Side-chain swaps in an antibody Fv modelled against a YugN-like protein

A helix-borne lysine, hydrogen-bonded by a stretch of antibody CDR-H3 backbone, is the landmark of this site on the YugN-like family protein from Sporosarcina. All structures and effects described here are computed predictions, untested by experiment.

Target sequence: MDFVNTGIEELAVSLIDLEEIAKRYDLILAGQWDYERVTFDKKYTVSEGIYYLRVYGLTPNGDVGKNEAVIEFITPQLGKHYYPHGVEYGDDEFYPSFVVNDCKKTLAGLVKDLQTLNLKK

Starting Fv: VH: QVQLVQSGAEVKKPGSSVKVSCKASGGTDKKYFIHWVRQAPGQGLEWMGEIYLANGGTDYNQRFKGRVTITADESTSTAYMELSSLRSEDTAVYYCARFSVDEELFTIDIWGQGTLVTVSS VL: DIVMTQTPLSLSVTPGQPASISCRSSQSLLTSYGDDDLHWYLQKPGQSPQLLIYEASNRASGVPDRFSGSGSGTDFTLKISRVEAEDVGVYYCMQDMGSPYTFGQGTKLEIK

A model of the two together, with the target as the first chain:
């Protein structure tokens, strides 16, 4: 499930600021896929299963391994974990409305806090 | 403006079934849940379950599991709630209500007009 | 299931006077980022419920500023600073932190 209209795609922030703010919302650095990409995940363990909200960060001009790297964003996603196959982010998966609502609030809070640190005009 | 329009009142015998419809109109958003909530005469509100309109995924209040079936027709923006094995205590007004994924409101916000179902012997 | 308990179950108020309604949850509704999954609805006589307050303290669109919500965690309060005749109905608190969604018993507000 994609979360559109959050405002996150209009932001650019330093990686050090992003990591500090994201942890307030239980978004934990999940991986650096390469020097250009980071992901932050929030885990949900509920009776319906295990779910992850993923915030995708890109650094078009920087090394993701540097704290001063500038991070831009793509559309965040909610996915369901299937052991051992991984996480499925498709719209054909059932996501409970209370999990979806928590994701919306998480992203709204994250975006609000990041706006004060936004490096774009 | 989005509106939820429900089917008309019904009178049913014990042991039969009822199917109530809820049509969404006046909006372009397709990423929403329809919740079903009932109210017995002179009593409070009771959540019955939900459906995600786009894929038909459902979650039920365990109190109604086995007697309630919630379905949707995305092409007509219509959700349905069917309650089987009706008893006199199922006499109630049945409401549908909407939760949007992409709107900036973080709970159910729009309610249908309600459908009175009367179960009498 | 999260149990929601409202007090009082009935209020009779002289017009222009304040009213206060309490809602308690059997577990914390506070999220990790500081918002509460607690909402207030008003059901006027013969009508569907309508959203009044969301996330404990935010007024829904078109709701007069005489309505305010407060509280966090397990204890929440709805206040009407000056009751008007149009405020008559049943007030419900609701949680959507987890399935099933649950409502308080309702508080009936009447005019003396």
């Amino acid at each position: 499930m994609d979360f559109v209209n959050t405002g996150i795609e209009e932001l650019a922030v330093s990686l050090i600021d992003l990591e500090e703010i994201a942890k307030r919302y239980d978004l934990i650095l999940a991986g650096q896929w390469d020097y250009e990409r980071v992901t932050f995940d929030k885990k949900y363990t509920v009776s319906e299963g295990i779910y992850y909200l993923r915030v995708y960060g890109l650094t078009p001009n920087g090394d993701v391994g540097k704290n001063e790297a500038v991070i831009e964003f793509i559309t965040p996603q909610l996915g369901k974990h299937y052991y051992p196959h991984g996480v499925e982010y498709g719209d054909d998966e059932f996501y409970p409305s209370f999990v979806v609502n928590d994701c919306k609030k998480t992203l709204a809070g994250l975006v609000k806090d990041l706006q004060t640190l936004n490096l774009k005009k | 403006q989005v509106q939820l329009v429900q089917s008309g009142a019904e009178v049913k015998k014990p042991g039969s079934s009822v199917k109530v419809s809820c049509k969404a109109s006046g909006g372009t958003d397709k990423k929403y849940f329809i919740h079903w909530v009932r109210q017995a005469p002179g009593q409070g509100l009771e959540w019955m379950g939900e459906i995600y309109l786009a894929n038909g995924g459902t979650d039920y209040n365990q109190r109604f599991k086995g007697r309630v079936t919630i379905t949707a027709d995305e092409s007509t923006s219509t959700a349905y709630m069917e309650l089987s094995s009706l008893r006199s205590e199922d006499t109630a007004v049945y409401y549908c209500a909407r939760f949007s994924v992409d709107e900036e409101l973080f709970t159910i916000d729009i309610w249908g007009q309600g459908t009175l179902v009367t179960v009498s012997s | 299931d999260i149990v929601m308990t409202q007090t009082p179950l009935s209020l009779s108020v002289t017009p222009g006077q304040p009213a206060s309604i309490s809602c308690r949850s059997s577990q914390s509704l506070l999220t990790s980022y500081g918002d509460d999954d607690l909402h207030w609805y008003l059901q006027k006589p013969g009508q569907s419920p309508q959203l009044l307050i969301y996330e404990a303290s935010n007024r829904a669109s078109g709701v007069p500023d005489r309505f305010s919500g407060s509280g966090s965690g397990t204890d929440f309060t709805l206040k009407i600073s000056r009751v008007e005749a149009e405020d008559v109905g049943v007030y419900y608190c609701m949680q959507d932190m987890g399935s099933p969604y649950t409502f308080g018993q309702g508080t009936k507000l009447e005019i003396k």

Antibody residues carry the prefix H: (heavy) or L: (light), target residues carry none, and numbering is sequential along each chain. The lysine is K104. Its neighbour K105 forms salt bridges with L:D37 and L:E55, while S97 hydrogen-bonds to H:E50 and L:Y101. Each mutant is built on and compared with the baseline, the best design so far.

H:T107I greatly reduces predicted binding. The CDR-H3 threonine only grazes N101, and with isoleucine the complex cannot be modelled reliably. The swap trades a hydroxyl for hydrophobic bulk, but so marginal a contact does not explain the size of the loss.

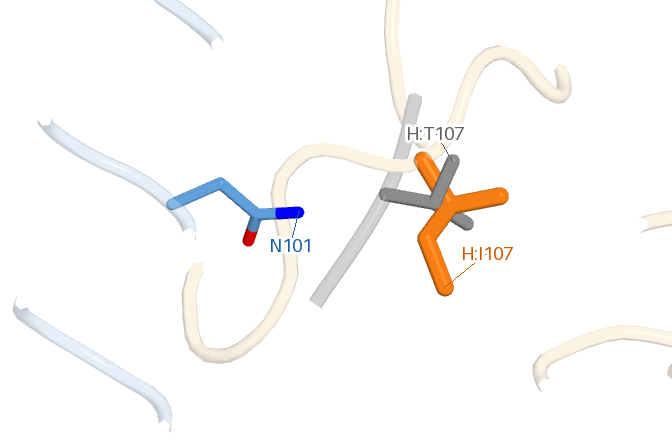
H:T107I beside N101, with the old side chain in gray, the new one in orange and the target in blue. In every panel, a dashed line is a polar contact in that particular model; some don't hold up in repeat predictions, and the text doesn't count them.

L:Y33A is predicted to improve binding and enters the baseline. The CDR-L1 tyrosine lies against Y25, D102 and K105. Alanine keeps Y25 and K105 but gives up D102, and the adjacent L:S32 gains a hydrogen bond to K42. A smaller side chain may let the loop settle more comfortably against the target.

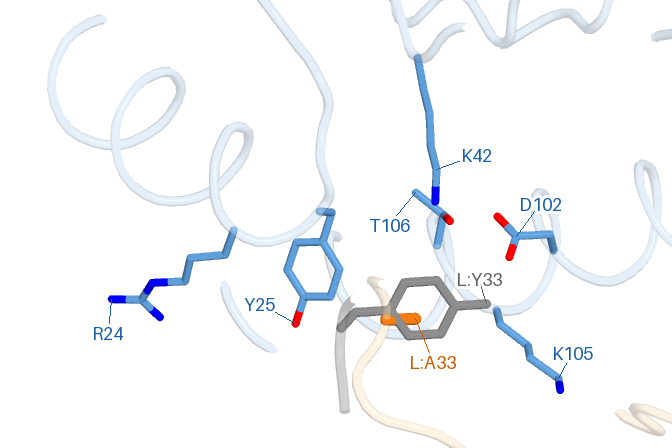
L:Y33A with target residues Y25, K42, D102 and K105.

With H:N55L, predicted binding is sharply reduced. The CDR-H2 asparagine hydrogen-bonds to the backbone of D91 and E93, whereas leucine merely rests against D91 and D92. This acidic loop probably needs a polar partner for its backbone, which a hydrocarbon of similar size cannot provide.

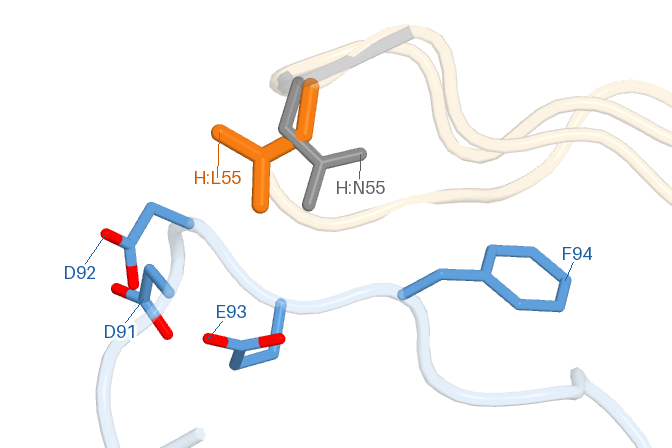
H:N55L and the target loop from D91 to F94.

H:L105G is predicted to impair binding. This CDR-H3 position bonds to K104 through its backbone, and glycine does the same, so the contacts leave the result unexplained. One possibility is that glycine loosens the loop that holds the lysine.

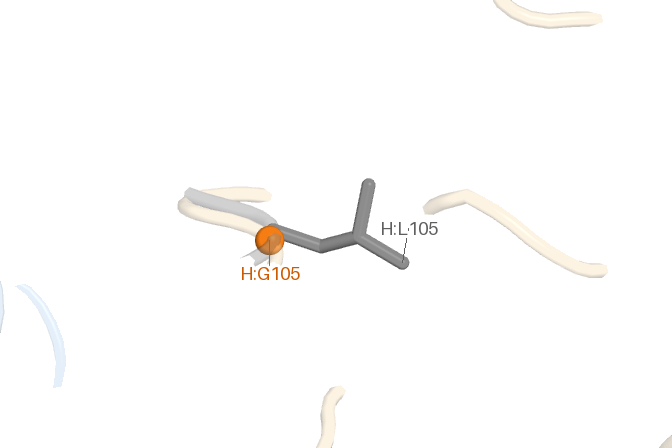
The H:L105G swap, with no target residue near enough to draw.

Predicted binding is strongly reduced by H:E50Y. The CDR-H2 glutamate hydrogen-bonds to both the side chain and the backbone of S97. Tyrosine touches F94, P96 and S97 but keeps only the backbone bond, while H:D59 loses contact with F94 and H:F99 with S97. The ring appears to sacrifice a specific polar interaction and crowd its neighbours.

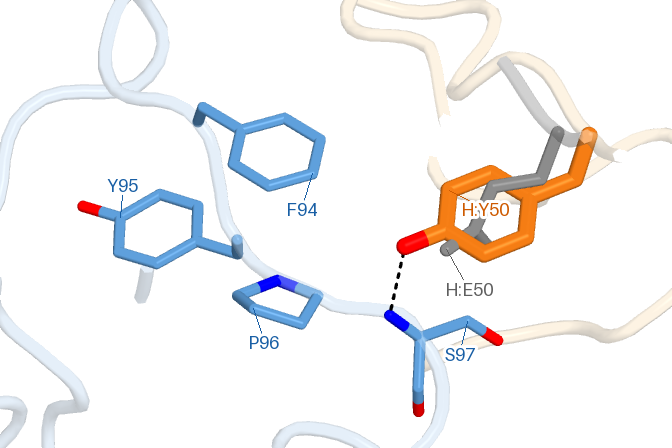
H:E50Y with target residues F94, Y95, P96 and S97.

L:S32W is predicted to impair binding severely. In the baseline, this CDR-L1 serine hydrogen-bonds to D26 and K42; tryptophan makes neither bond and simply leans on D26. A small hydroxyl seems better suited to these charged residues than a broad aromatic surface.

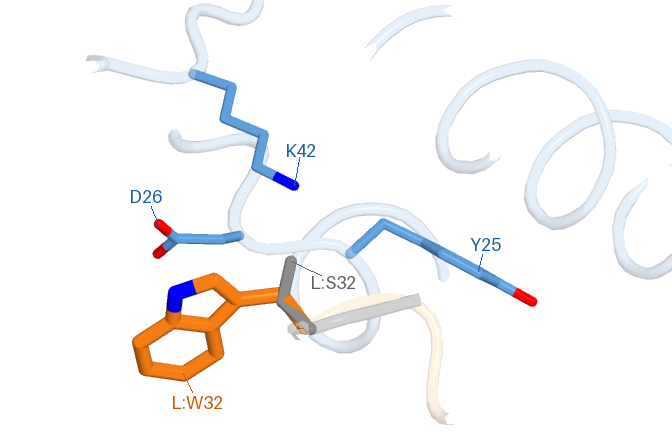
L:S32W near target residues Y25, D26 and K42.

For H:F99L, predicted binding is much reduced. The CDR-H3 phenylalanine sits against S97, V100 and N101, while leucine hardly reaches S97 and N101. Hydrogen bonds also vanish between H:K31 and D2, H:L105 and K104, and L:S32 and D26, although H:Y52 picks up F94 and L:S32 picks up Y25. Such scattered changes suggest that the ring helps seat the whole Fv on the helix.

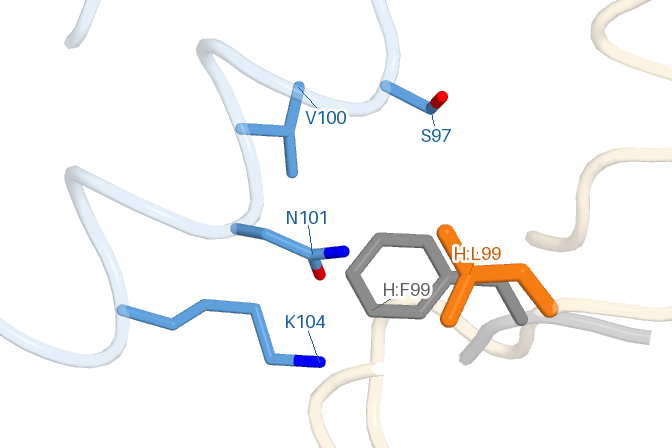
H:F99L with target residues S97, V100, N101 and K104.

H:F33I brings a large reduction in predicted binding. The CDR-H1 phenylalanine covers P96, S97 and V100, where a target loop enters the helix. The isoleucine mutant has no dependable placement on the target, so its contacts are unknown. A shorter, branched side chain plausibly fits this surface less well than a flat ring.

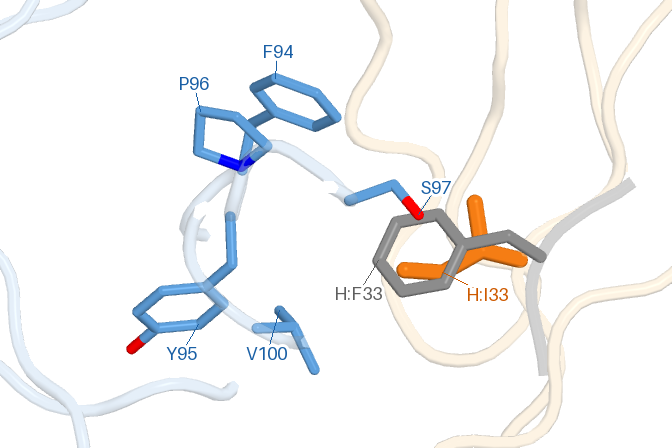
H:F33I alongside target residues F94 to S97 and V100.

H:F33Y improves predicted binding and is carried forward with L:Y33A. Tyrosine retains S97 and V100, exchanges P96 for F94, and adds a hydrogen bond to the backbone of Y95. H:Y52 also gains contact with F94. The likely advantage is a hydroxyl that satisfies a backbone group while the aromatic packing is preserved.

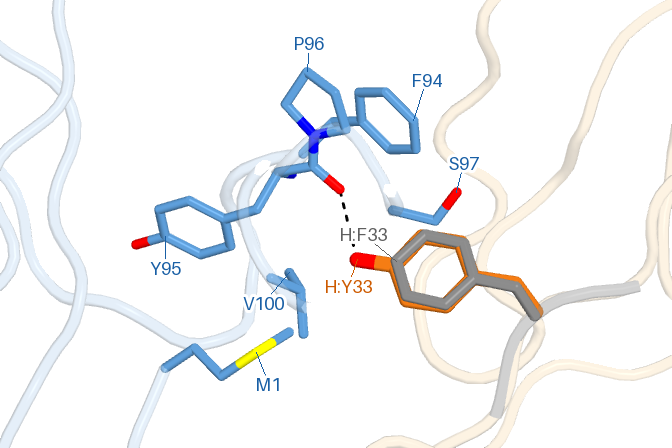
H:F33Y among target residues M1, F94 to S97 and V100.

In the H:H35S mutant, predicted binding is greatly reduced. The CDR-H1 histidine hydrogen-bonds to S97 in the baseline, whereas serine has no persistent target contact. Nearby, H:Y33 loses V100 and comes to rest on Y95. Serine is polar too, but presumably too short to reach S97.

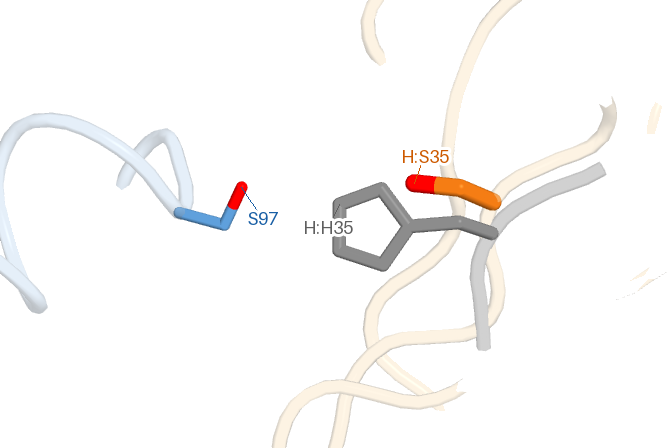
H:H35S and target residue S97.

L:D96S reduces predicted binding. Aspartate and serine at this CDR-L3 position both just brush F98 and N101, so direct contacts do not account for the difference. The carboxylate might instead support the local structure or charge balance of the antibody.

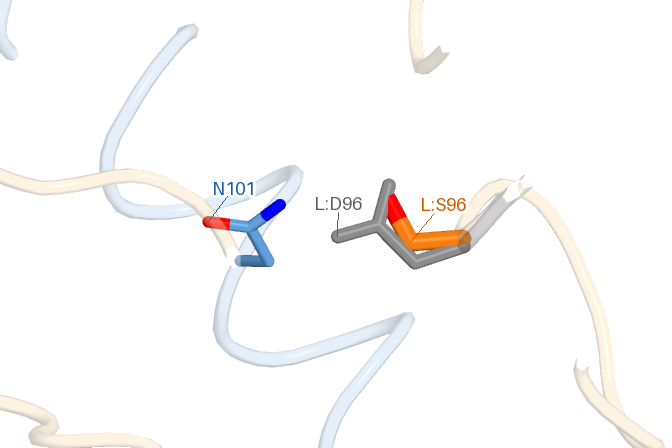
L:D96S next to target residue N101.

Predicted binding is improved by H:K31R, which joins L:Y33A + H:F33Y in the baseline. Lysine and arginine at this CDR-H1 position both hydrogen-bond to the backbone of D2. Elsewhere, H:Y33 loses V100 and L:S32 loses its bond to D26, so the contacts offer no clear reason for the gain. Arginine's broad guanidinium group may present its donors at a better angle.

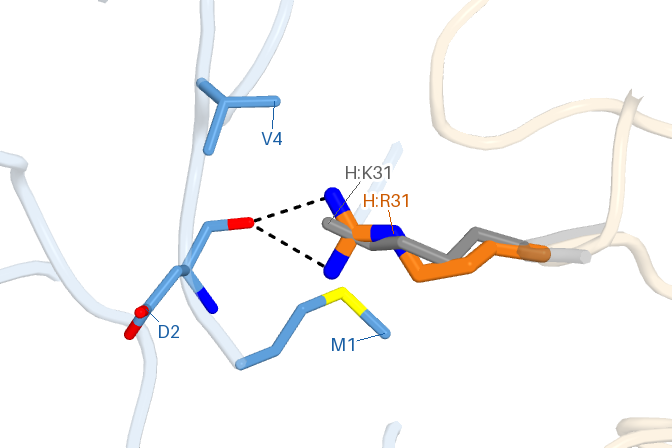
H:K31R with target residues M1, D2 and V4.

L:T31S leaves predicted binding essentially unchanged and is not kept. The CDR-L1 threonine skims D102, and serine skims D102 and K105. H:N55 gains contact with D92, while L:A33 loses Y25 and H:V101 loses a backbone bond that it makes to K104 in the baseline. The threonine methyl seems to matter little overall.

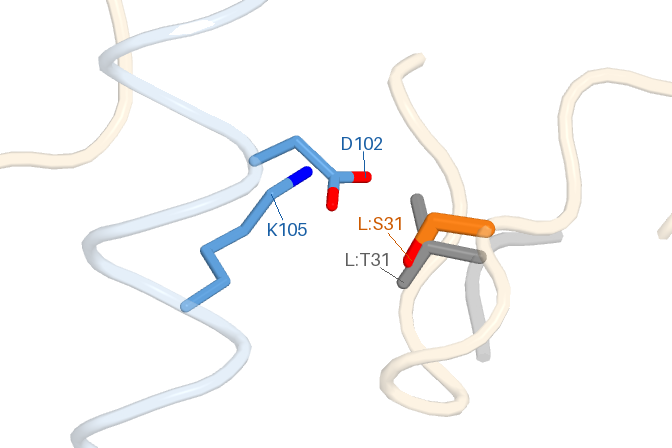
L:T31S near target residues D102 and K105.

With H:D59E, predicted binding is about the same, and the baseline stands. Either acid at this CDR-H2 position touches E48 and F94, placing a negative charge close to that of E48. L:S32 gains contact with D26, and H:V101 loses its bond to K104. Lengthening the side chain probably leaves any repulsion in place.

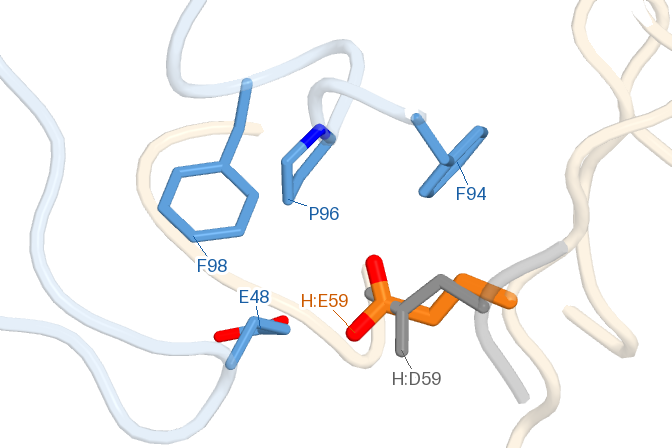
H:D59E with target residues E48, F94, P96 and F98.

L:A33D has no appreciable effect on predicted binding, so alanine stays. Both residues lie against Y25 and K105, and aspartate forms no salt bridge with the lysine. Taken with the earlier replacement of tyrosine, this suggests that compactness counts for more than charge here.

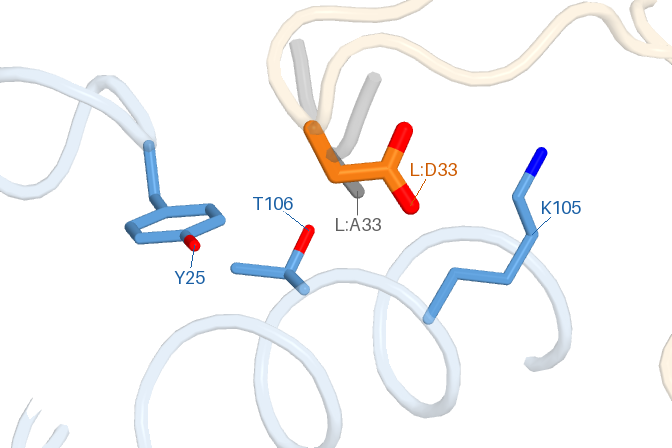
L:A33D beside target residues Y25, K105 and T106.

Predicted binding is effectively unchanged by L:M97K, which is not adopted. Methionine and lysine at this CDR-L3 position each make only glancing contact with F98, and L:S32 gains contact with D26. The position is apparently peripheral enough to accept a charge.

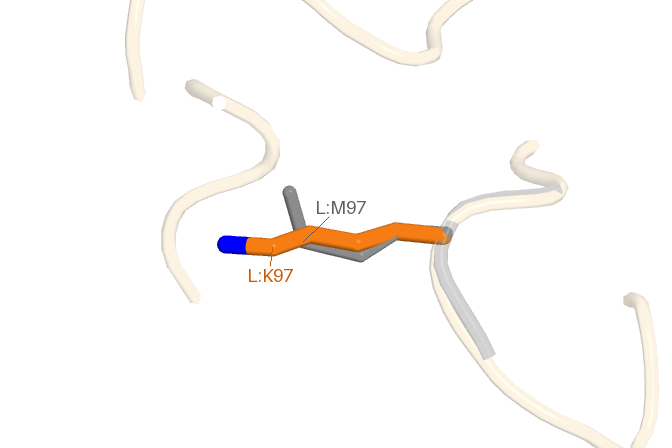
The L:M97K swap, with no target residue within drawing range.

H:F106Y is predicted to leave binding much as it is, and phenylalanine remains. Both CDR-H3 rings lie along K104 and K105, and the backbone bond to N101 persists. Unlike the hydroxyl of H:Y33, this one finds no new target partner, which may be why it adds nothing.

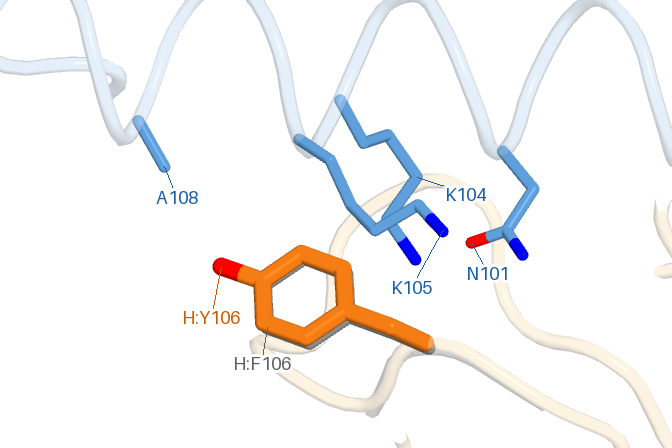
H:F106Y with target residues N101, K104, K105 and A108.

The best design overall is L:Y33A + H:F33Y + H:K31R. Its predicted binding is greatly improved over the starting Fv, and its interface is modelled with confidence.

Final Fv: VH: QVQLVQSGAEVKKPGSSVKVSCKASGGTDKRYYIHWVRQAPGQGLEWMGEIYLANGGTDYNQRFKGRVTITADESTSTAYMELSSLRSEDTAVYYCARFSVDEELFTIDIWGQGTLVTVSS VL: DIVMTQTPLSLSVTPGQPASISCRSSQSLLTSAGDDDLHWYLQKPGQSPQLLIYEASNRASGVPDRFSGSGSGTDFTLKISRVEAEDVGVYYCMQDMGSPYTFGQGTKLEIK

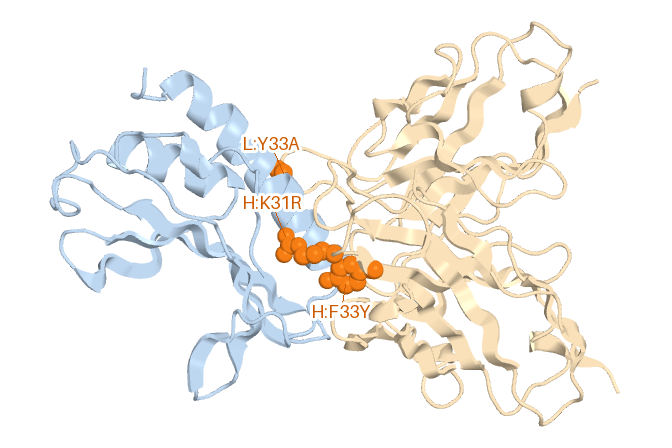
The final complex, with the target in pale blue, the Fv in pale orange and the side chains that differ from the start as orange spheres.

Against this target, the predictions favor aromatic packing combined with well-placed hydrogen bonds from F94 to N101. That means phenylalanine at H:99, tyrosine at H:33 to reach the Y95 backbone, and the polar side chains of H:H35, H:E50 and L:Y101 around S97. K104 is held by CDR-H3 backbone, with either phenylalanine or tyrosine at H:106 alongside. K105 pairs with the acids L:D37 and L:E55, which, like L:Y101, are not probed by any swap.

Around this core, the models prefer arginine at H:31, asparagine at H:55 for the backbone of the acidic loop, serine at L:32 and a compact residue at L:33. They disfavor trading hydrogen bonds for bulk, replacing the central rings with aliphatic side chains, and shortening H:H35. They also argue for keeping H:L105, H:T107 and L:D96, where swaps reduce predicted binding even though the side chains make little contact with the target.